The target is gas vesicle protein F (GvpF) from Haloferax mediterranei.

Target sequence: MSDNLYTYGVIEQEDIELEIDGVAGAERVYTVDYRTLSAVVSDIDTTDPERTDEDVQVHNTVLQHVLEYDGGRTVVPMSFGMAFKNGRTLKGVMRGARRALRSALNDIEGTVELGVKIITSSEGGVSHDAIRADIGDRLSELSINETENDLFSDRLVVNKSYLVARDRRDDFDAAIDTIEEEYGDELTVQYTGPWAPYNFVDIHIGADQQRGR

Starting antibody Fv, numbered sequentially along each chain: VH: EVQLVESGGGLVKPGGSLRLSCAASGFTFSKYAMHWVRQTPEKRLEWVATISSAGSSTYFPDSVQGRFTISRDNAKNSLYLQMNSLRAEDTAVYYCARHTYYDFWKDHRAFDVWGQGTTVTVSS VL: DIVMTQTPLSLSVTPGQPASISCKSSQRLYHHYNEDYLNWYLQKPGQSPQLLIYYKSKRASGVPDRFSGSGSGTDFTLKISRVEAEDVGVYYCMQGTVRPYTFGGGTKVEIK

In silico complex, binder last:
């Protein structure tokens, strides 16, 4: 077994092996099992990987690939930089967090996160409140949950993350398309995802392990 | 040259009110969110208020919520902080600060320009 | 509220020597895709604060390359590779991720 393991996230137990780019130049992403759970990992030469913009993007790309691969699955995403000396250490951490990981998997089962930013071509006015209310109602109805980010520009009328069931994703996509058609050049929509639901997972594995160690 | 200049500080009794102003120059004021940050006599920095680029969104910490109001006049390149029901713990140097330019594709959430500050003293 | 704890509280450095300042958050800063809003400011004697490092590791305009920032999760570090006389002042970290936005208590840097 390779000594150090870099962890991207946790899924229901499943054997996966992918030849894709990983963090710190890894060329393979695979799973390490612990009971009904699997950690998604790569081999790595350190337990303290350098956080670069490139490797953060690689981390998120790996998670997105696993989220969508072979019909898709539920993924509990991990923070960047969770690396362990060996498989025994990783399994020990999973054992200590097993209930929290199971609860997180259950809470987000069959869902993805979708990001929406909507920017107007004008500086503001009464129409912005009406646009915000209209679009907010339409997208919220198609989602399980949502979070709102701070609005620093009045041209930014929507800045939200949505938790959406996979079987409602086509409806959500269609709503975005309809909004773009209805408003035309008055709006620019940034629509991102699907992502593993970072904003909808209440789990702090690293913090718990630090306190319990 | 980018510049922020605060004014309106002074001595006020507890329970009183004071209005601070911040004059902006050297940049397109209406494109930037703005903040008020205060520095206590113990040299602690505390965020006090945020206002969006045209003023439709405002944010405050609980310590001042309901007592302070932030506003702006983009035609006059001016930012304001209305402070009511002042308390001794509001004694501080008050800075206006400019939010980094909001690129809709990424946000850095830093305060890249600060004024020189105006002193508010709340004392019997 | 997220508490930002800086260490050391003060630092006395011989000119030309390195310095390192730690900033720890009371909980993980939320790190949604490239979103670690951890910033560093310097307040020189008699001046207002000035931005040094934003987005954890990016230098503000005009900031010399002897300043660098790093870290993630709860642990962040500002390093000065070679301290110069003009670097004297109080250094503050700030998180802009979760309201209320909060600053560290400050680290005073002095020259021996």
């Amino acid at each position: 077994m390779s000594d150090n393991l870099y962890t991207y996230g946790v899924i229901e137990q499943e054997d996966i092996e992918l030849e894709i780019d990983g963090v710190a130049g890894a060329e393979r992403v695979y799973t390490v099992d612990y009971r009904t759970l699997s950690a998604v990992v790569s081999d790595i030469d350190t337990t303290d990987p350098e956080r670069t913009d490139e490797d953060v993007q690689v981390h998120n790309t790996v998670l997105q690939h696993v989220l969508e691969y072979d019909g898709g699955r539920t993924v509990v995403p991990m923070s960047f930089g969770m690396a362990f000396k060996n498989g025994r250490t990783l399994k020990g951490v999973m054992r200590g967090a097993r209930r929290a990981l199971r609860s997180a998997l259950n809470d987000i089962e069959g869902t993805v996160e979708l990001g929406v930013k909507i920017i107007t071509s004008s500086e503001g006015g009464v129409s912005h409140d009406a646009i915000r209310a209209d679009i907010g109602d339409r997208l919220s109805e198609l989602s399980i949950n949502e979070t709102e980010n701070d609005l620093f520009s009045d041209r930014l009328v929507v800045n939200k993350s949505y938790l959406v069931a996979r079987d409602r994703r086509d409806d959500f996509d269609a709503a975005i398309d309809t909004i773009e058609e209805e408003y035309g050049d008055e709006l620019t929509v940034q629509y991102t995802g699907p992502w593993a639901p970072y904003n909808f997972v209440d789990i702090h594995i690293g913090a718990d392990q630090q306190r319990g160690r | 040259e980018v510049q922020l200049v605060e004014s309106g500080g002074g001595l006020v009794k507890p329970g009183g009110s004071l209005r601070l102003s911040c004059a902006a120059s050297g940049f397109t004021f209406s494109k930037y969110a703005m903040h008020w940050v205060r520095q206590t006599p113990e040299k602690r920095l505390e965020w006090v208020a945020t206002i969006s680029s045209a003023g439709s969104s405002t944010y405050f910490p609980d310590s001042v919520q309901g007592r302070f109001t932030i506003s702006r006049d983009n035609a006059k390149n001016s930012l304001y902080l209305q402070m009511n029901s002042l308390r001794a713990e509001d004694t501080a140097v008050y800075y206006c600060a400019r939010h980094t330019y909001y690129d809709f594709w990424k946000d850095h959430r830093a305060f890249d320009v600060w004024g020189q500050g105006t002193t508010v003293t709340v004392s019997s | 509220d997220i508490v930002m704890t800086q260490t050391p509280l003060s630092l006395s450095v011989t000119p030309g020597q390195p310095a390192s300042i730690s900033c720890k958050s009371s909980q993980r800063l939320y790190h949604h895709y490239n979103e670690d809003y951890l910033n560093w400011y310097l307040q020189k004697p008699g001046q207002s604060p000035q931005l040094l490092i934003y987005y954890k590791s990016k230098r503000a305009s005009g900031v010399p390359d002897r300043f660098s920032g790093s870290g993630s999760g709860t642990d962040f570090t500002l390093k000065i590779s070679r301290v110069e006389a003009e670097d004297v002042g109080v250094y503050y970290c700030m998180q802009g991720t979760v309201r209320p936005y909060t600053f560290g208590g400050g680290t005073k840097v002095e020259i021996k």

All structures and binding effects described here are predictions, not measurements.

Where does heavy-chain alanine 54 to asparagine, in CDR-H2, stand relative to the starting design? Behind it in predicted binding. Ala54 rests against target Asp154 and hydrogen-bonds to it through the backbone. Asn54 bonds through its side chain instead, while heavy-chain Ser52 and Ser53 lose hydrogen bonds to Asp154. The larger residue may disturb the loop around this carboxylate. The start remains the parent sequence, the best design so far, on which the next mutant is built.

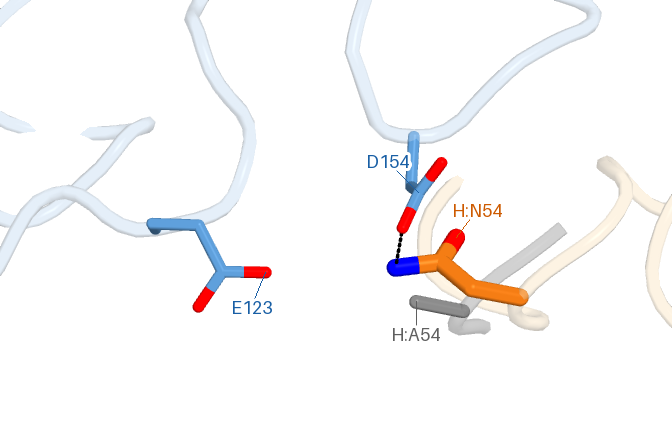
Heavy-chain alanine 54 to asparagine, with the old side chain gray, the new one orange, and target Glu123 and Asp154 blue. These views use one predicted model apiece and draw its polar contacts as dashes; the text follows the consensus of the predictions, so the two can differ.

What is the verdict on heavy-chain serine 53 to histidine, in CDR-H2? Neutral, by prediction, so the parent sequence stays. Histidine gives up serine's side-chain hydrogen bond to target Asp154 but bonds to and lies against target Ser153. The backbone bonds to target Phe152 and Asp154 persist, which may explain the tolerance.

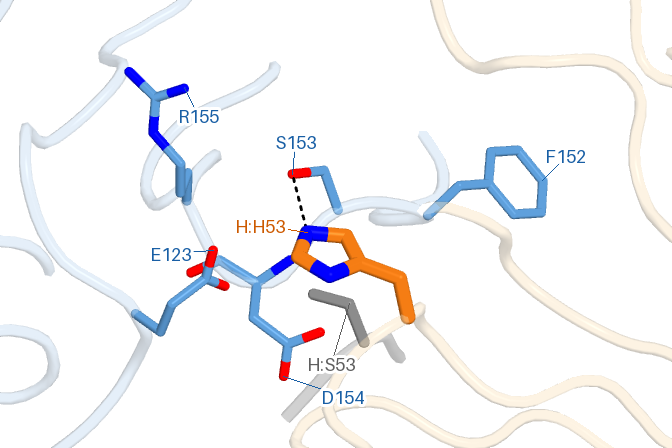
Heavy-chain serine 53 to histidine, with target Phe152, Ser153 and Asp154.

Is heavy-chain alanine 54 to glycine deleterious to binding? No, it is predicted to be advantageous, and Gly54 enters the parent sequence. Glycine keeps the backbone hydrogen bond to target Asp154 but loses alanine's packing, and heavy-chain Ser53 loses bonds to that aspartate. These losses do not explain a gain. Since asparagine fares worse than alanine and glycine better, the turn may favor minimal bulk or glycine's wider range of backbone angles.

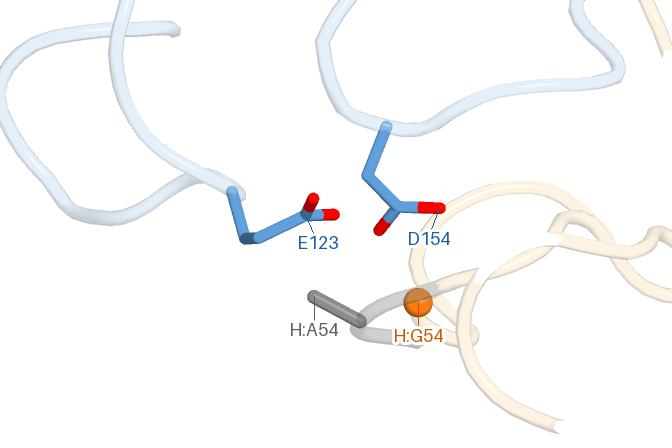
Heavy-chain alanine 54 to glycine, with target Glu123 and Asp154.

Does heavy-chain histidine 99 to phenylalanine, in CDR-H3, make a better or a worse binder? A worse one, as modelled, so His99 stays. Either ring sits against target Phe152, but in the mutant heavy-chain Asp107 loses contact with that residue, and heavy-chain Gly55 loses its bond to target Asp154. The smaller, polar histidine may fit better among the residues surrounding Phe152.

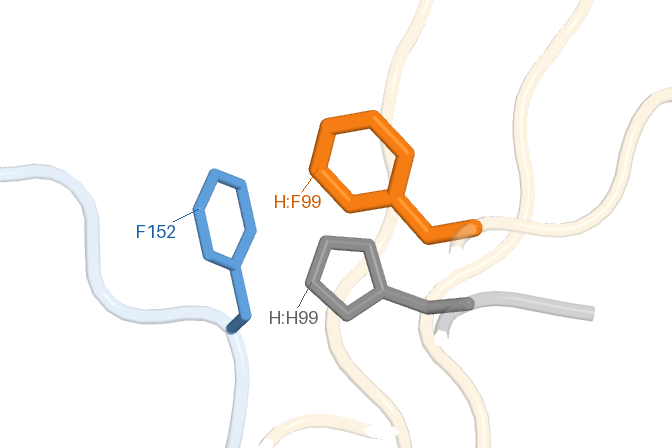
Heavy-chain histidine 99 to phenylalanine, with target Phe152.

Where does a mutant combining light-chain asparagine 34 to threonine (CDR-L1) and lysine 58 to histidine (CDR-L2) stand? Behind the parent sequence in predicted binding, so both replacements are dropped. Asn34 hydrogen-bonds to target Asn60 and the Phe80 backbone while nestling against Ser79 and Phe80. Threonine retains only the backbone bond to target Arg51 and adds contact with target Val56. His58 forfeits lysine's salt bridge to target Asp53. Either loss could be responsible.

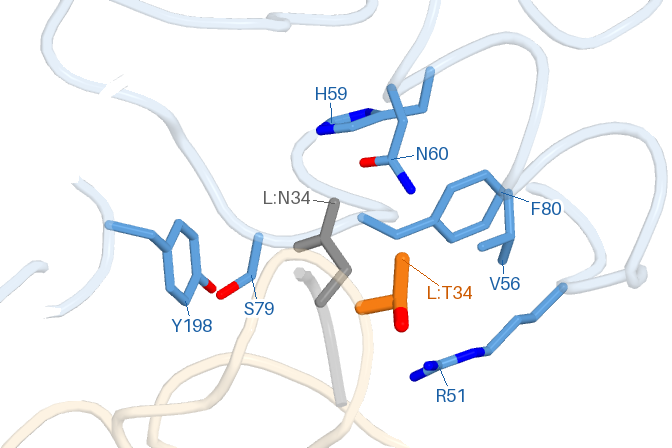
Light-chain asparagine 34 to threonine, with target Arg51, Val56, Asn60, Ser79 and Phe80.

What is the verdict on heavy-chain tryptophan 105 to serine (CDR-H3) together with light-chain histidine 32 to valine (CDR-L1)? The computed effect is neutral, and neither is kept. Ser105 loses tryptophan's contact with target Gln190, and Val32 only grazes target Asn199, to which histidine hydrogen-bonds. New hydrogen bonds from light-chain Arg28 and Tyr30 may compensate, or the lost contacts may contribute little.

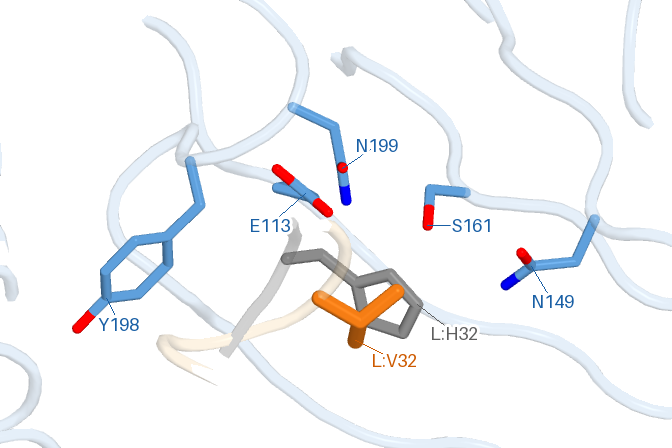
Light-chain histidine 32 to valine, with target Asn149 and Asn199.

Does heavy-chain serine 57 to tyrosine (CDR-H2), paired with light-chain histidine 32 to asparagine, harm binding? No, the pair is predicted to help, and both join the parent sequence. Ser57 hardly reaches target Leu151, whereas the tyrosine ring spreads over target Leu151, Ser153 and Asp154, and its hydroxyl bonds to the Leu156 backbone. Asn32 loses histidine's packing against target Asn199 but keeps a hydrogen bond there and adds one to target Ser161. Both the broader ring and the compact amide plausibly help, but their effects cannot be separated.

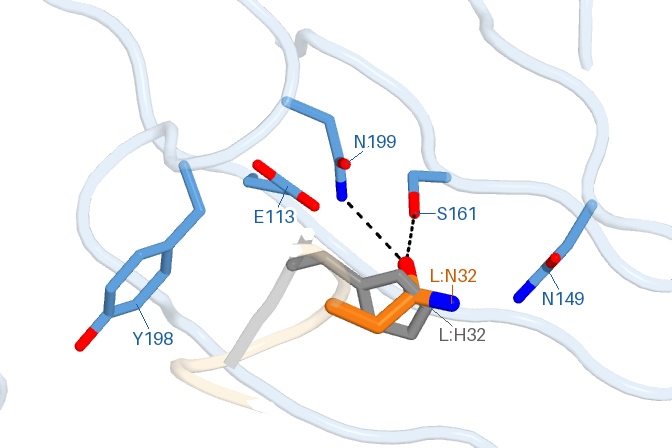
Light-chain histidine 32 to asparagine, with target Ser161 and Asn199.

Is the binder better or worse with light-chain lysine 56 to alanine, in CDR-L2? Neither: predicted binding stays comparable, and the parent sequence is unchanged. Lys56 lies against target Arg51, bringing positive charges together, and hydrogen-bonds to the target Phe80 backbone. Alanine makes no lasting contact, so relief from repulsion may be offset by the lost interactions.

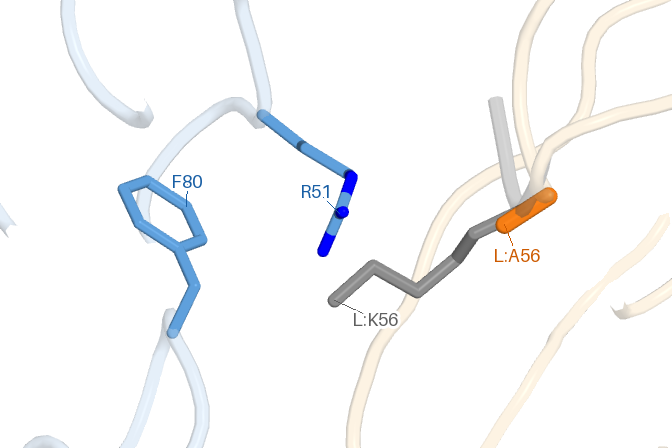
Light-chain lysine 56 to alanine, with target Arg51 and Phe80.

How does heavy-chain alanine 33 to arginine (CDR-H1), with light-chain asparagine 32 to histidine, compare with the parent sequence? It falls far behind in predicted binding and is discarded. In the parent sequence, Ala33 touches target Phe152, and Asn32 bonds to target Ser161 and Asn199. The mutant cannot be placed reliably on the target, so its contacts are unknown. Because earlier designs accommodate His32, a long, charged arginine crowding Phe152 is the likelier cause, though it is not tested alone.

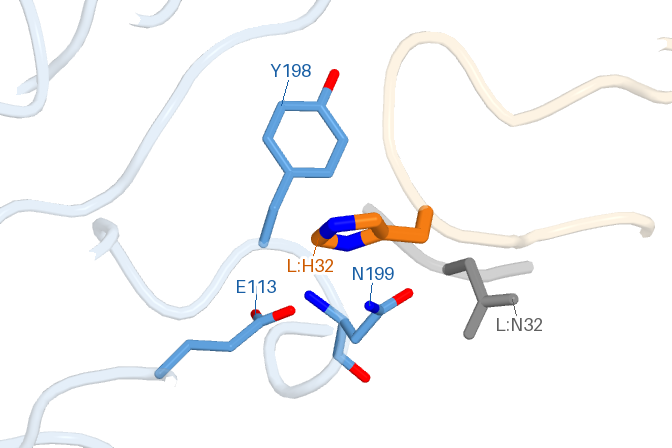
Light-chain asparagine 32 to histidine, with the old binder overlaid on the new pose beside target Glu113, Tyr198 and Asn199.

And the verdict on heavy-chain tyrosine 102 to valine, in CDR-H3? Neutral in the prediction, so Tyr102 remains. Tyrosine leans on target Ser153 and Leu156, while the shorter valine has no stable partner. Heavy-chain Phe104 also loses contacts, but heavy-chain Tyr57 picks up target Arg132, which may balance the losses.

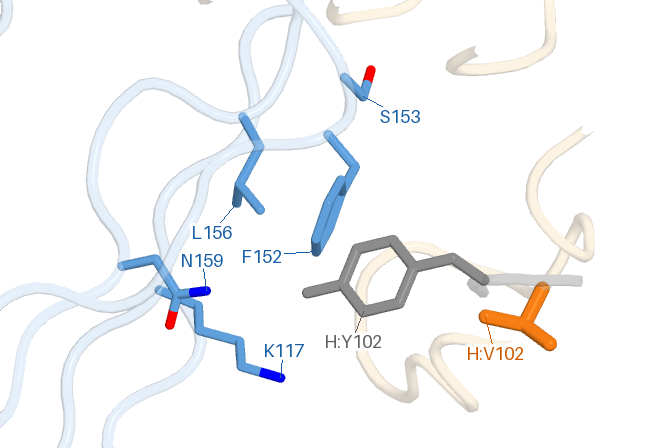
Heavy-chain tyrosine 102 to valine, with target Phe152, Ser153 and Leu156.

Does light-chain lysine 56 to valine weaken binding? No, it strengthens predicted binding and is carried into the parent sequence. Valine keeps lysine's packing against target Arg51 without the positive charge. The bond to the target Phe80 backbone disappears here, but light-chain framework Ser72 gains one. Since alanine also removes the charge yet brings no benefit, the advantage probably comes from easing repulsion while preserving contact.

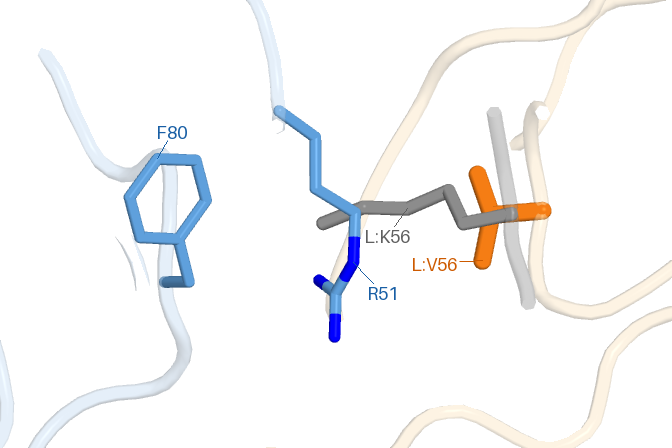
Light-chain lysine 56 to valine, with target Arg51 and Phe80.

Does light-chain histidine 31 to glutamine, in CDR-L1, give a better or a worse binder? Neither, as modelled, and His31 is retained. Both residues touch and hydrogen-bond to target Asn149, suggesting that either polar group serves. Gln31 adds a backbone bond to target Asn199, while light-chain Tyr30 loses contact with target Tyr198.

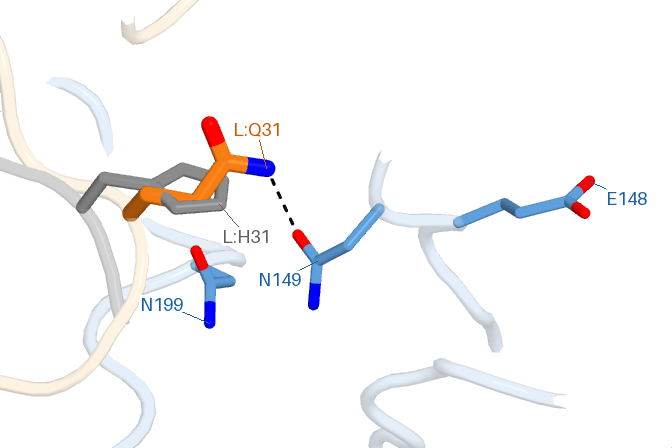
Light-chain histidine 31 to glutamine, with target Glu148, Asn149 and Asn199.

Where do light-chain glutamate 35 to aspartate (CDR-L1) and serine 57 to glutamine (CDR-L2) together leave the design? Level with the parent sequence in predicted binding, so neither is adopted. Both original residues merely brush target Arg51. Asp35 makes no persistent contact, and Gln57 hydrogen-bonds to target Asp53. That gain may be offset elsewhere, as light-chain Asn34 loses its bond to target Asn60.

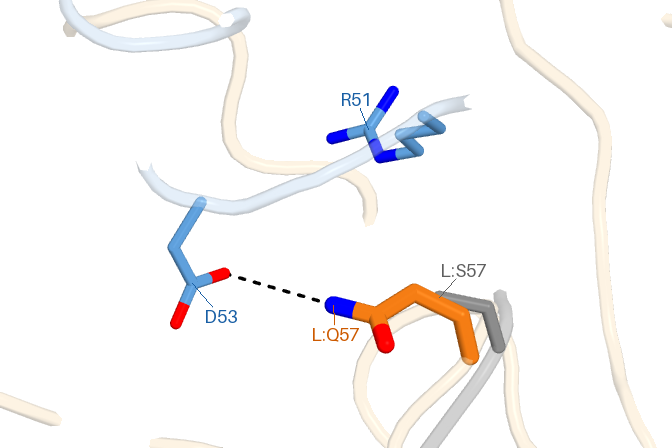
Light-chain serine 57 to glutamine, with target Arg51 and Asp53.

What is the verdict on heavy-chain tryptophan 105 to leucine? It is expected to be neutral, and Trp105 stays. Tryptophan rests on target Gln190, whereas leucine only skims that residue and target Lys117. Together with the earlier serine-containing mutant, this suggests that the large ring is dispensable.

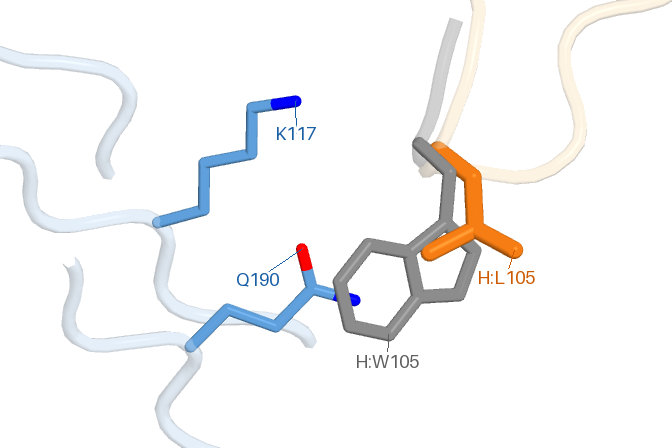
Heavy-chain tryptophan 105 to leucine, with target Lys117 and Gln190.

The best design in the series carries heavy-chain Gly54 and Tyr57 with light-chain Asn32 and Val56. Its predicted binding is far better than that of the start, and its interface is modelled with confidence.

Final sequence: VH: EVQLVESGGGLVKPGGSLRLSCAASGFTFSKYAMHWVRQTPEKRLEWVATISSGGSYTYFPDSVQGRFTISRDNAKNSLYLQMNSLRAEDTAVYYCARHTYYDFWKDHRAFDVWGQGTTVTVSS VL: DIVMTQTPLSLSVTPGQPASISCKSSQRLYHNYNEDYLNWYLQKPGQSPQLLIYYVSKRASGVPDRFSGSGSGTDFTLKISRVEAEDVGVYYCMQGTVRPYTFGGGTKVEIK

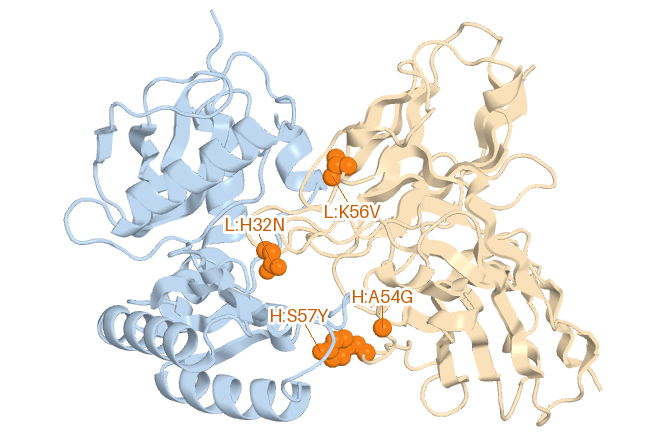
The whole final complex, with the target pale blue, the binder pale orange and the side chains that differ from the start as orange spheres.

The predictions favor a binder that surrounds the target loop from Asp150 to Leu156. Heavy-chain Ala33, Thr50, Ser52, His99, Asp107 and Arg109 enclose target Phe152, while the serines and glycines at heavy-chain positions 52 to 56 hydrogen-bond to target Asp154. Aromatic heavy-chain Tyr57, Tyr59 and Phe104 cover the neighboring surface, and heavy-chain Arg109 and light-chain Arg99 pair with target Asp150.

On the light chain, the favored design offers compact polar side chains, with Asn32 facing target Asn199 and Asn34 facing target Asn60 and Phe80. It meets target Arg51 with acidic Asp36 and uncharged Val56, and target Asp53 with basic Lys58. Heavy-chain positions 53, 102 and 105 and light-chain position 31 appear more forgiving.

The predictions argue against added bulk at heavy-chain 54, phenylalanine at heavy-chain 99 and a positive charge beside target Arg51. Less certainly, since the replacements come in pairs, they also disfavor arginine at heavy-chain 33 and giving up light-chain Asn34 and Lys58.